Q: The target is a winged helix-turn-helix domain-containing protein from an unclassified Thermosynechococcus: MTQNNLKKSRGNLGRLPRGKGTPNREYYRPILRVLARRGGSGRTADVLEEVYEEVQEILTEADLQPVPSGNEPCWRDTARWARDDMVKNGLLKSGSPYGTWEISEKGYQYLQDHDQDQDRV

The starting design is an 88-residue minibinder: MSNLSEEEKAKKAIELLDQIEALAEEDRKAGGDPKIRAQIKALEKEAIEILKGMKPGQEPALKAIKAIPEDILDDSPELRKARKAVSQ

The two are predicted to dock like this:
């Protein structure tokens, strides 16, 4: 169990951590891993299904709630914003076919740099 | 588009979203075509302008944003921003 999945807070009232969502950055490596495993690209729904399998242990109650603006769980919306950041940062390719996510060369390097023994998701 | 009822605005936005989805299928078949993506972006801008003109938090606006296909949400950060703004 990772510390990022739990908000350990103690109080007189037995207050549990507020339902904070998993930060955007936590989706970077799962997205890159899934894409690399799929040969470098994938349709969004397929990618996110596999991302769920990788991150489900760290998702919070807030991540599972539907977004107020739509029908999907909050984690899925957060993962979309993480993908947008990754395109801007060059970890994913720009100009991909609509609804398709593609890992870039920089994304492969990022995964190599961050999937060493120092951090396991 | 001005002077449309909130329900007529929602219907028009949904029709634009349907057109975008059809073009998205053509774009995928073409392996990513900048001309098709430019057409999609123009329709997205039109849909966003309609959504921004709607009364936030009311049933017609909520109906329109909850009808946005997942594929479109995944590829359009500007539409996601408009959706969030209108949901309040």
């Amino acid at each position: 169990m990772t510390q990022n999945n739990l908000k350990k807070s103690r109080g007189n009232l037995g207050r549990l951590p507020r339902g904070k969502g998993t930060p955007n950055r936590e989706y970077y490596r799962p997205i890159l891993r899934v894409l690399a495993r799929r040969g470098g690209s994938g349709r969004t729904a397929d990618v996110l299904e596999e991302v769920y399998e990788e991150v489900q242990e760290i998702l919070t109650e807030a991540d599972l709630q539907p977004v107020p603006s739509g029908n999907e769980p909050c984690w899925r919306d957060t993962a979309r914003w993480a993908r947008d950041d990754m395109v801007k940062n060059g970890l994913l390719k720009s100009g991909s076919p609509y609804g398709t996510w593609e890992i870039s060369e920089k994304g492969y390097q990022y995964l190599q740099d961050h999937d060493q023994d120092q951090d396991r998701v | 588009m001005s002077n449309l009822s909130e329900e007529e605005k929602a219907k028009k936005a949904i029709e634009l979203l349907d057109q975008i989805e059809a073009l998205a299928e053509e774009d995928r078949k073409a392996g990513g075509d900048p001309k098709i993506r430019a057409q999609i972006k123009a329709l997205e801008k039109e849909a966003i302008e309609i959504l921004k003109g709607m009364k936030p938090g009311q049933e017609p606006a909520l109906k329109a944003i909850k009808a946005i296909p997942e594929d479109i949400l995944d590829d359009s950060p500007e539409l996601r921003k408009a959706r969030k703004a209108v949901s309040q």

Where does it sit?

A: Across the target helix carrying R80, W81 and D84, the patch around R43 and T44, and the loops containing S69 and Y98. The structures and binding effects here, however plausible, are computed rather than measured.

Q: In the first trial, would binding suffer if the binder had E44P, D75N and R80K?

A: Yes, the predicted loss is large. No reliable pose remains. E44 in helix 2 had hydrogen-bonded to target Y98, D75 in helix 4 paired with target R83, and R80 in helix 5 with target D84. Proline may also disturb its helix, but no change can be blamed individually.

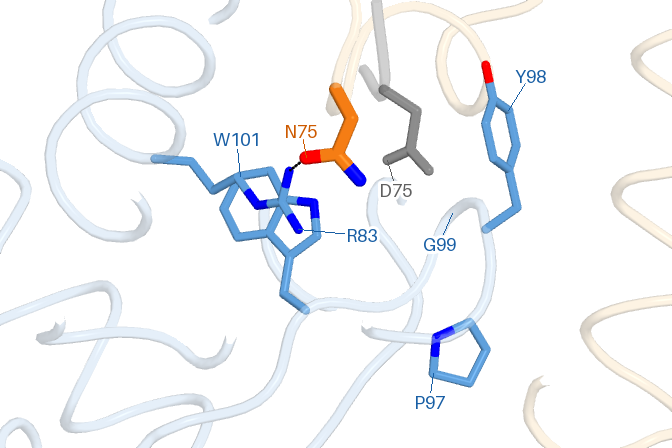
D75N near target R83, Y98 and G99, with the old side chain gray, the new one orange and target residues blue. Each close-up shows one of several predicted models, with close polar atoms joined by dashes; the description keeps to bonds found in a majority of the models.

Q: Does I65G, in helix 3, strengthen or weaken the complex?

A: It sharply weakens the modelled complex, leaving no dependable pose. Isoleucine rested against target S69. Glycine removes that side chain and may destabilize the helix.

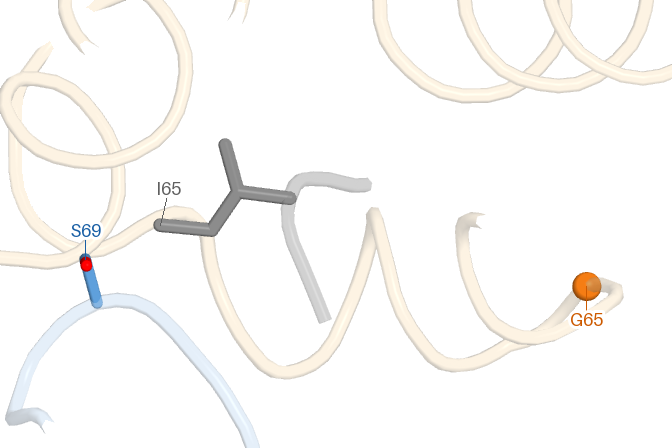
I65G laid onto the earlier pose, beside target S69.

Q: Do D27Q, E70R and L73R leave binding unchanged?

A: No, predicted binding falls steeply. In helix 1, Q27 keeps the hydrogen bond to the target Y98 backbone. Helix 4, however, loses E70's salt bridge to target R76 and L73's packing on target R80. The new arginines probably suit this positive surface poorly.

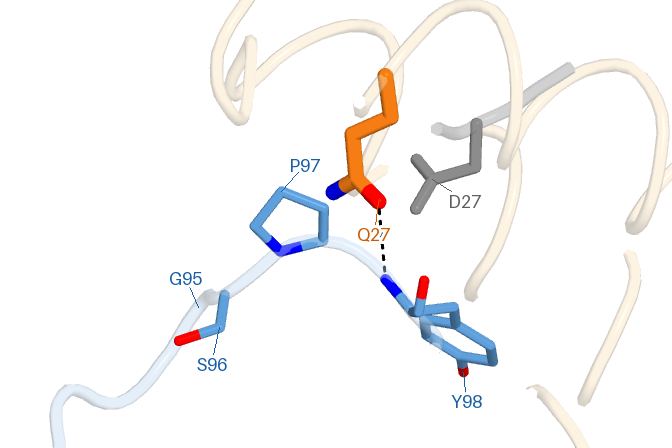
D27Q beside target P97 and Y98.

Q: True or false: the R28Q, R80Y variant binds less tightly than the working design.

A: True, it is predicted to bind far less tightly. Q28 in helix 1 removes a like-charge clash with target R43 but gives up a hydrogen bond to the target Y98 backbone. Y80 loses arginine's contacts with target W81 and D84.

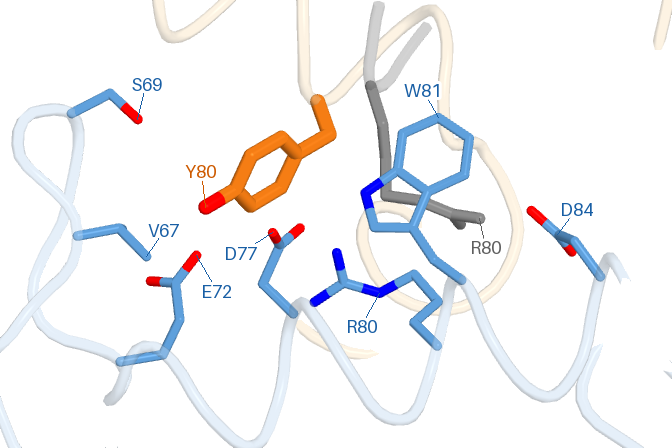
R80Y near target D77, R80, W81 and D84.

Q: Is the interaction likely to be reinforced by S87A, in helix 5?

A: Yes, the prediction improves, and this becomes the working design. Both side chains touch target S69, while the backbone of binder D74 gains a hydrogen bond to target R83. Alanine favors helices, which may help, but the local contacts don't explain the gain.

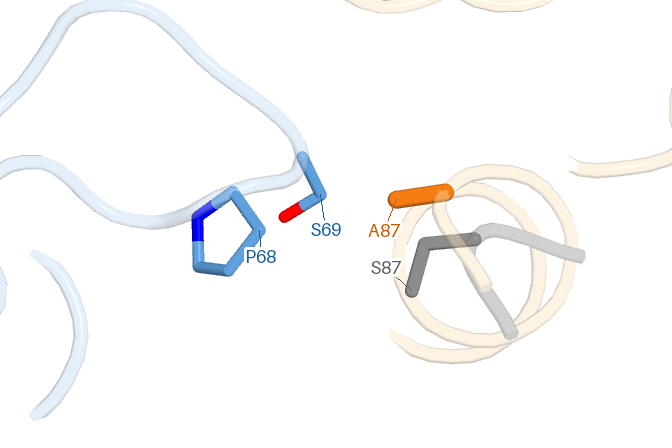
S87A beside target P68 and S69.

Q: Would you expect E44D, I65D and L73K to loosen the binder's hold?

A: Yes, the expected hold loosens greatly, with no credible pose. Shortening E44 may put target Y98 out of reach, and charges replace the nonpolar side chains that met target S69 and R80.

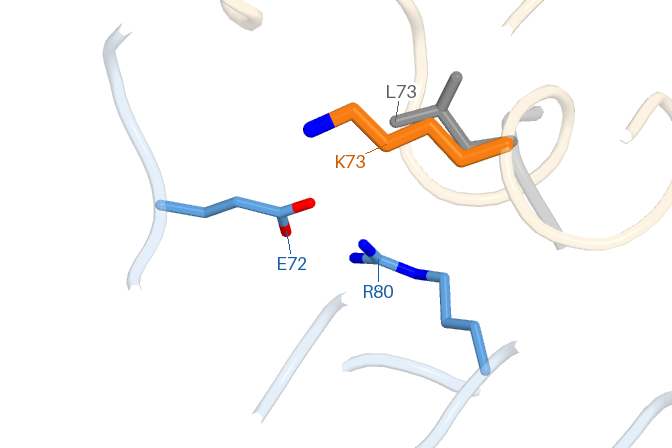
L73K near target E72 and R80.

Q: Would binding suffer with G32I, I65N and R80Y?

A: Yes, severely in the prediction, which settles on no clear pose. Bulk replaces a loop glycine that grazed target P97, the residue against target S69 turns polar, and tyrosine cannot form a salt bridge with target D84. Their effects can't be separated.

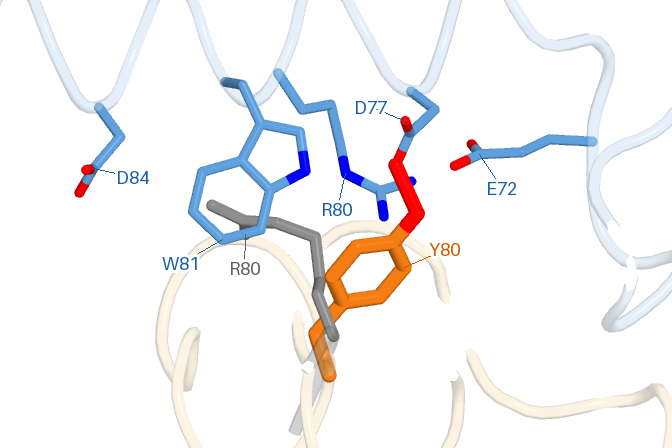
R80Y near target R80, W81 and D84.

Q: Do I65Y and K66I strengthen or weaken the complex?

A: They weaken the computed complex greatly. Y65 loses steady contact with target S69, perhaps through excess bulk. Its helix 3 neighbor I66 only brushes that serine, whereas K66 hydrogen-bonded to target G70 and N71.

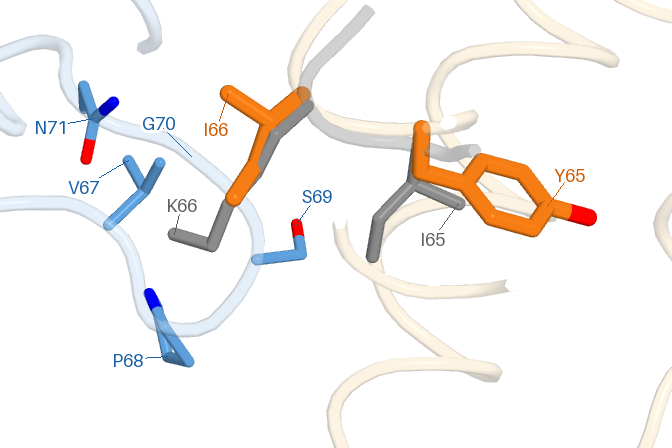
I65Y and K66I beside target S69, G70 and N71.

Q: Do R80L and A87S leave binding unchanged?

A: No, predicted binding drops a long way. S87 still touches target S69, but L80 merely skims target D77, losing the packing on target W81 and the salt bridge to target D84. A nonpolar side chain apparently cannot substitute here.

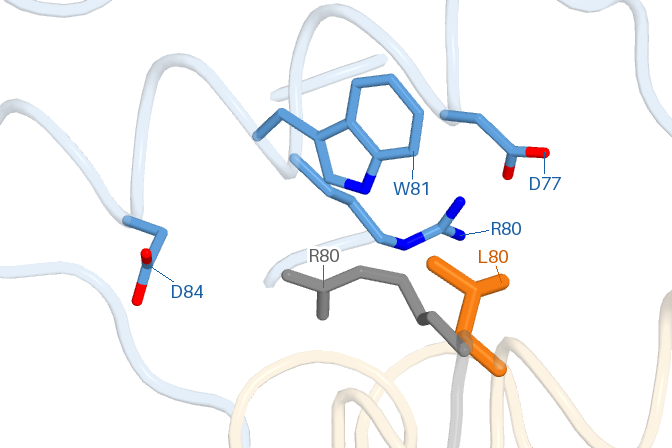
R80L near target D77, W81 and D84.

Q: True or false: the R80K, K81P, R83Y variant binds less tightly than the working design.

A: True, and the predicted gap is large. The pose shifts, with K80 pairing with target E72 instead of D84. P81 leaves target W81 and may distort helix 5, while Y83 loses the salt bridges to target E72 and D77.

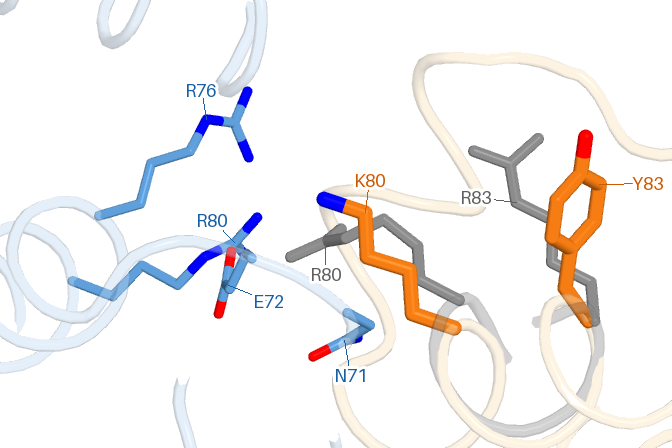
R80K and R83Y near target E72, R76 and R80, with the old binder laid onto the new pose.

Q: Are K66D and A87N likely to reinforce the interaction?

A: No, they are predicted to undermine it badly. N87 adds a hydrogen bond to the target P68 backbone, but D66 loses hold of target G70 and N71. A short acid probably suits those loop carbonyls less well than lysine.

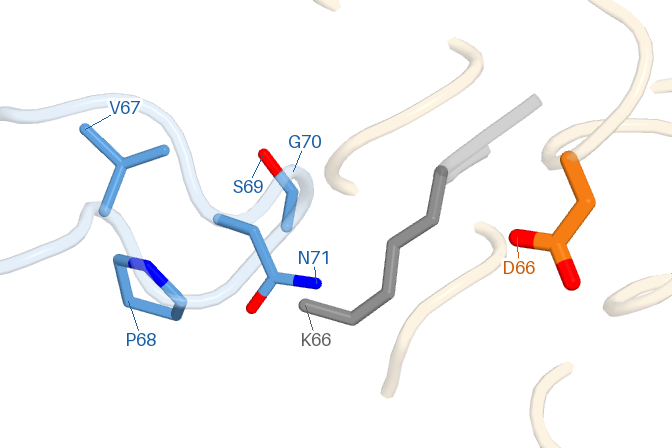
K66D beside target S69, G70 and N71.

Q: Would you expect R80K alone to loosen the hold?

A: Yes, the modelled hold is much looser. Lysine keeps the charge and still touches target W81, yet loses target R80 and D84, and binder K66 also lets go of its loop. Arginine's longer reach and flat, hydrogen-bonding tip seem to matter beyond charge.

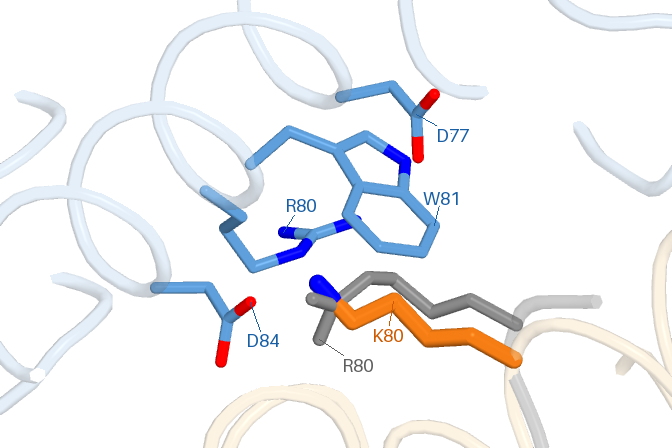
R80K near target R80, W81 and D84.

Q: Would binding suffer with D74N and D75S, in helix 4?

A: No, predicted binding improves, and both are carried forward. N74 keeps aspartate's contacts with target T44 and W101 and adds a hydrogen bond to target R80. S75 retains target Y98 and G99 but gives up the salt bridge to target R83. The gain comes despite K66 losing its loop contacts, and neither change can be credited alone.

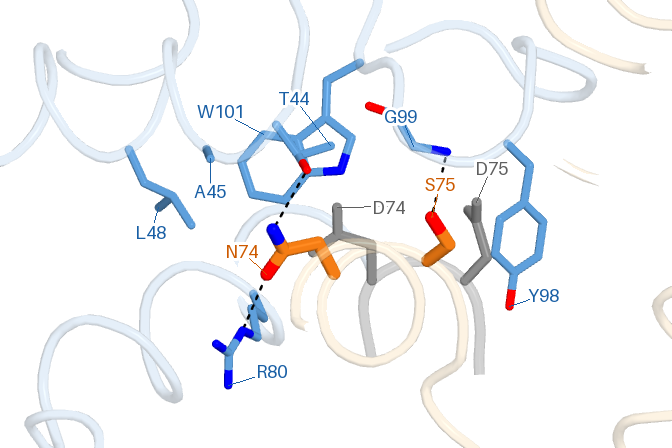
D74N and D75S among target T44, R80, Y98, G99 and W101.

Q: Do G32A, R37Q and A87S strengthen or weaken the complex?

A: They strengthen the predicted complex, and all three join the working design. A32 packs against target P97, which glycine hardly reached. Q37 in helix 2 hydrogen-bonds to the backbone of target G95 and S96, where arginine reached only G95. S87 still meets target S69. A closer fit to the proline's loop plausibly explains the gain.

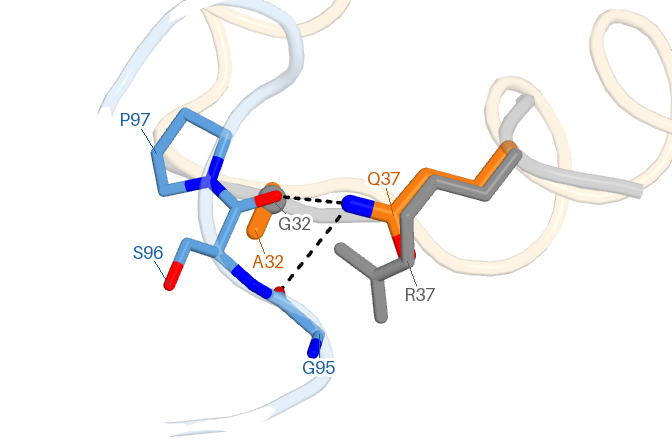
G32A and R37Q beside target G95, S96 and P97.

Q: Do R28L, R80G and R83K leave binding unchanged?

A: No, computed binding goes far down. L28 loses the hydrogen bond to the target Y98 backbone, and G80 has no steady contact. K83 touches target S69 but, although positive, drops the salt bridges to target E72 and D77.

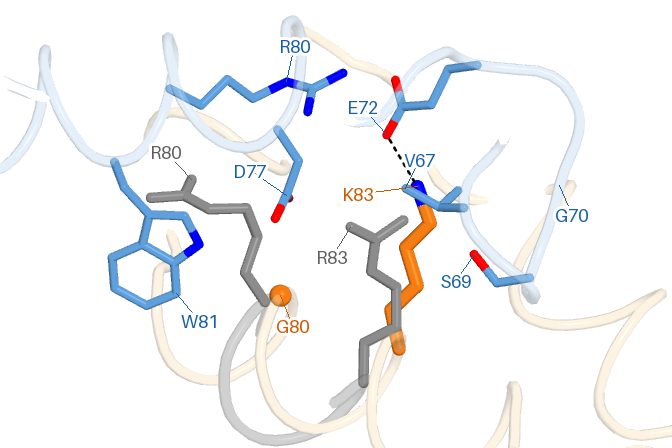
R80G and R83K near target S69, E72, D77 and W81.

Q: True or false: the I40L, N74D, R83L variant binds less tightly than the working design.

A: True, predicted binding is weaker. L40 in helix 2 still packs on target Y98, and D74 forms a salt bridge with target R80. L83 loses both of arginine's salt bridges and its hydrogen bond to target S69, which may be the main cost.

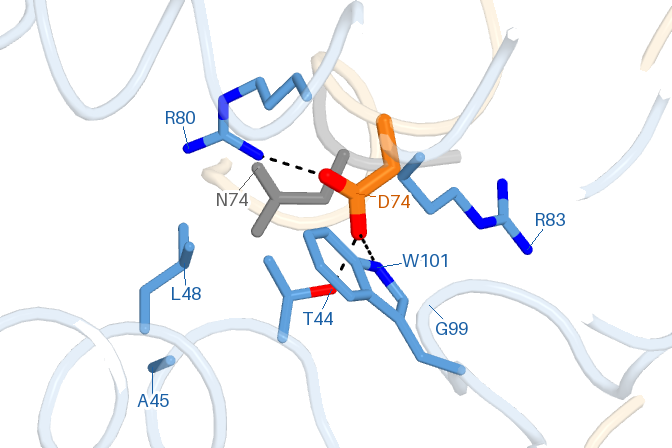
N74D among target T44, R80 and W101.

Q: Is I65L likely to reinforce the interaction?

A: No, the prediction is about the same, so I65 stays. Leucine touches target S69 more lightly at no evident cost, suggesting that a medium-sized nonpolar side chain matters more than that particular contact.

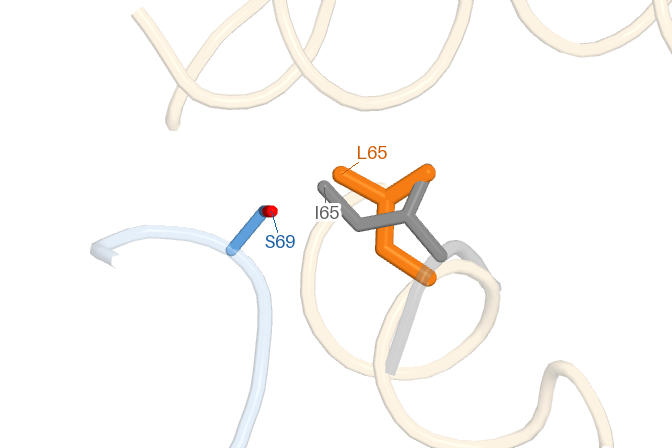
I65L beside target S69.

Q: Would you expect I40R to loosen the hold?

A: Yes, drastically in the prediction, with no trustworthy pose. Isoleucine lay against target Y98, and a long, charged side chain probably fits that nonpolar spot poorly.

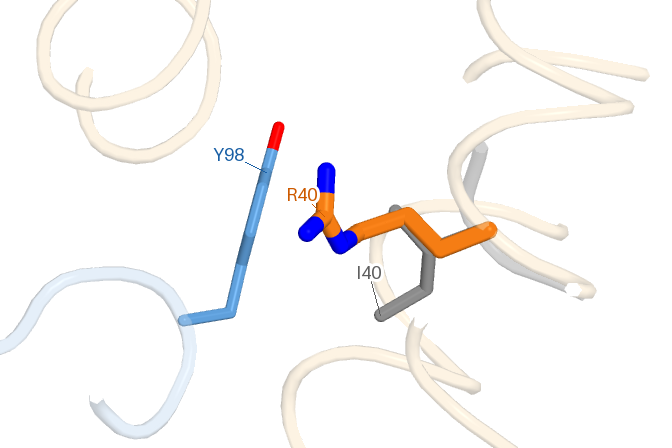
I40R beside target Y98.

Q: Would binding suffer with I40V, D71K and S75F?

A: Yes, predicted binding suffers heavily. V40 still meets target Y98. In helix 4, K71 replaces a lightly touching acid with a positive charge near target R43, and F75 keeps target Y98 but loses the hydrogen bond to the target G99 backbone. Repulsion and crowding may both contribute.

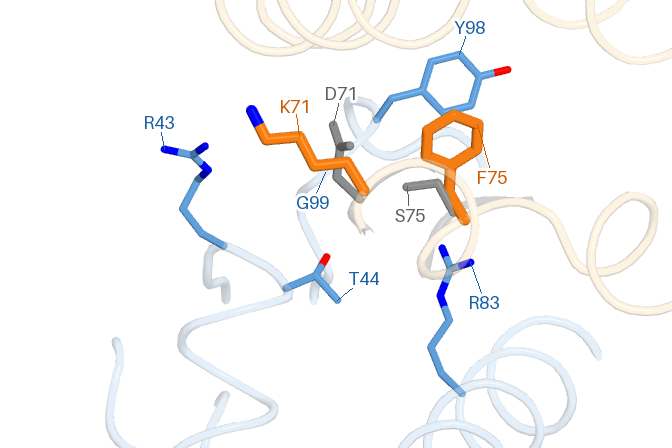
D71K and S75F near target R43, Y98 and G99.

Q: Which design is best overall?

A: The one carrying G32A, R37Q, D74N and D75S, with position 87 back at serine: MSNLSEEEKAKKAIELLDQIEALAEEDRKAGADPKIQAQIKALEKEAIEILKGMKPGQEPALKAIKAIPEDILNSSPELRKARKAVSQ

Its interface is confidently modelled, and it is predicted to bind far better than the start.

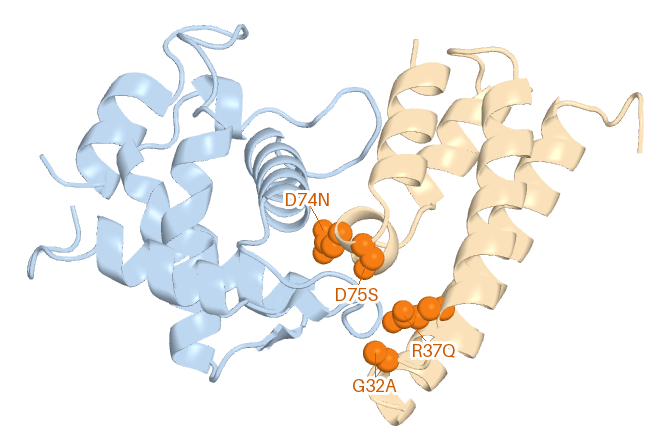
The final complex, with the target pale blue, the binder pale orange and side chains that differ from the start as orange spheres.

Q: What does this target want from a binder?

A: The predictions favor surrounding target Y98 with nonpolar binder residues I20, A24, I40 and I72, plus hydrogen bonds from D27, R28 and E44. They favor arginine at binder 80, against target W81 and D84, and isoleucine or leucine at binder 65.

Evidence from combined changes is less certain. It supports binder R83 facing target E72 and D77, alanine at 32 and glutamine at 37 along the target P97 loop, and compact, neutral polar residues at 74 and 75. Binder 87 accepts alanine or serine.

The predictions disfavor replacing binder R80, even with lysine, and putting glycine at 65 or arginine at 40. More tentatively, avoid helix prolines at 44 and 81, polar or aromatic residues at 65, and positive charges at 70, 71 and 73, which face the target's arginines.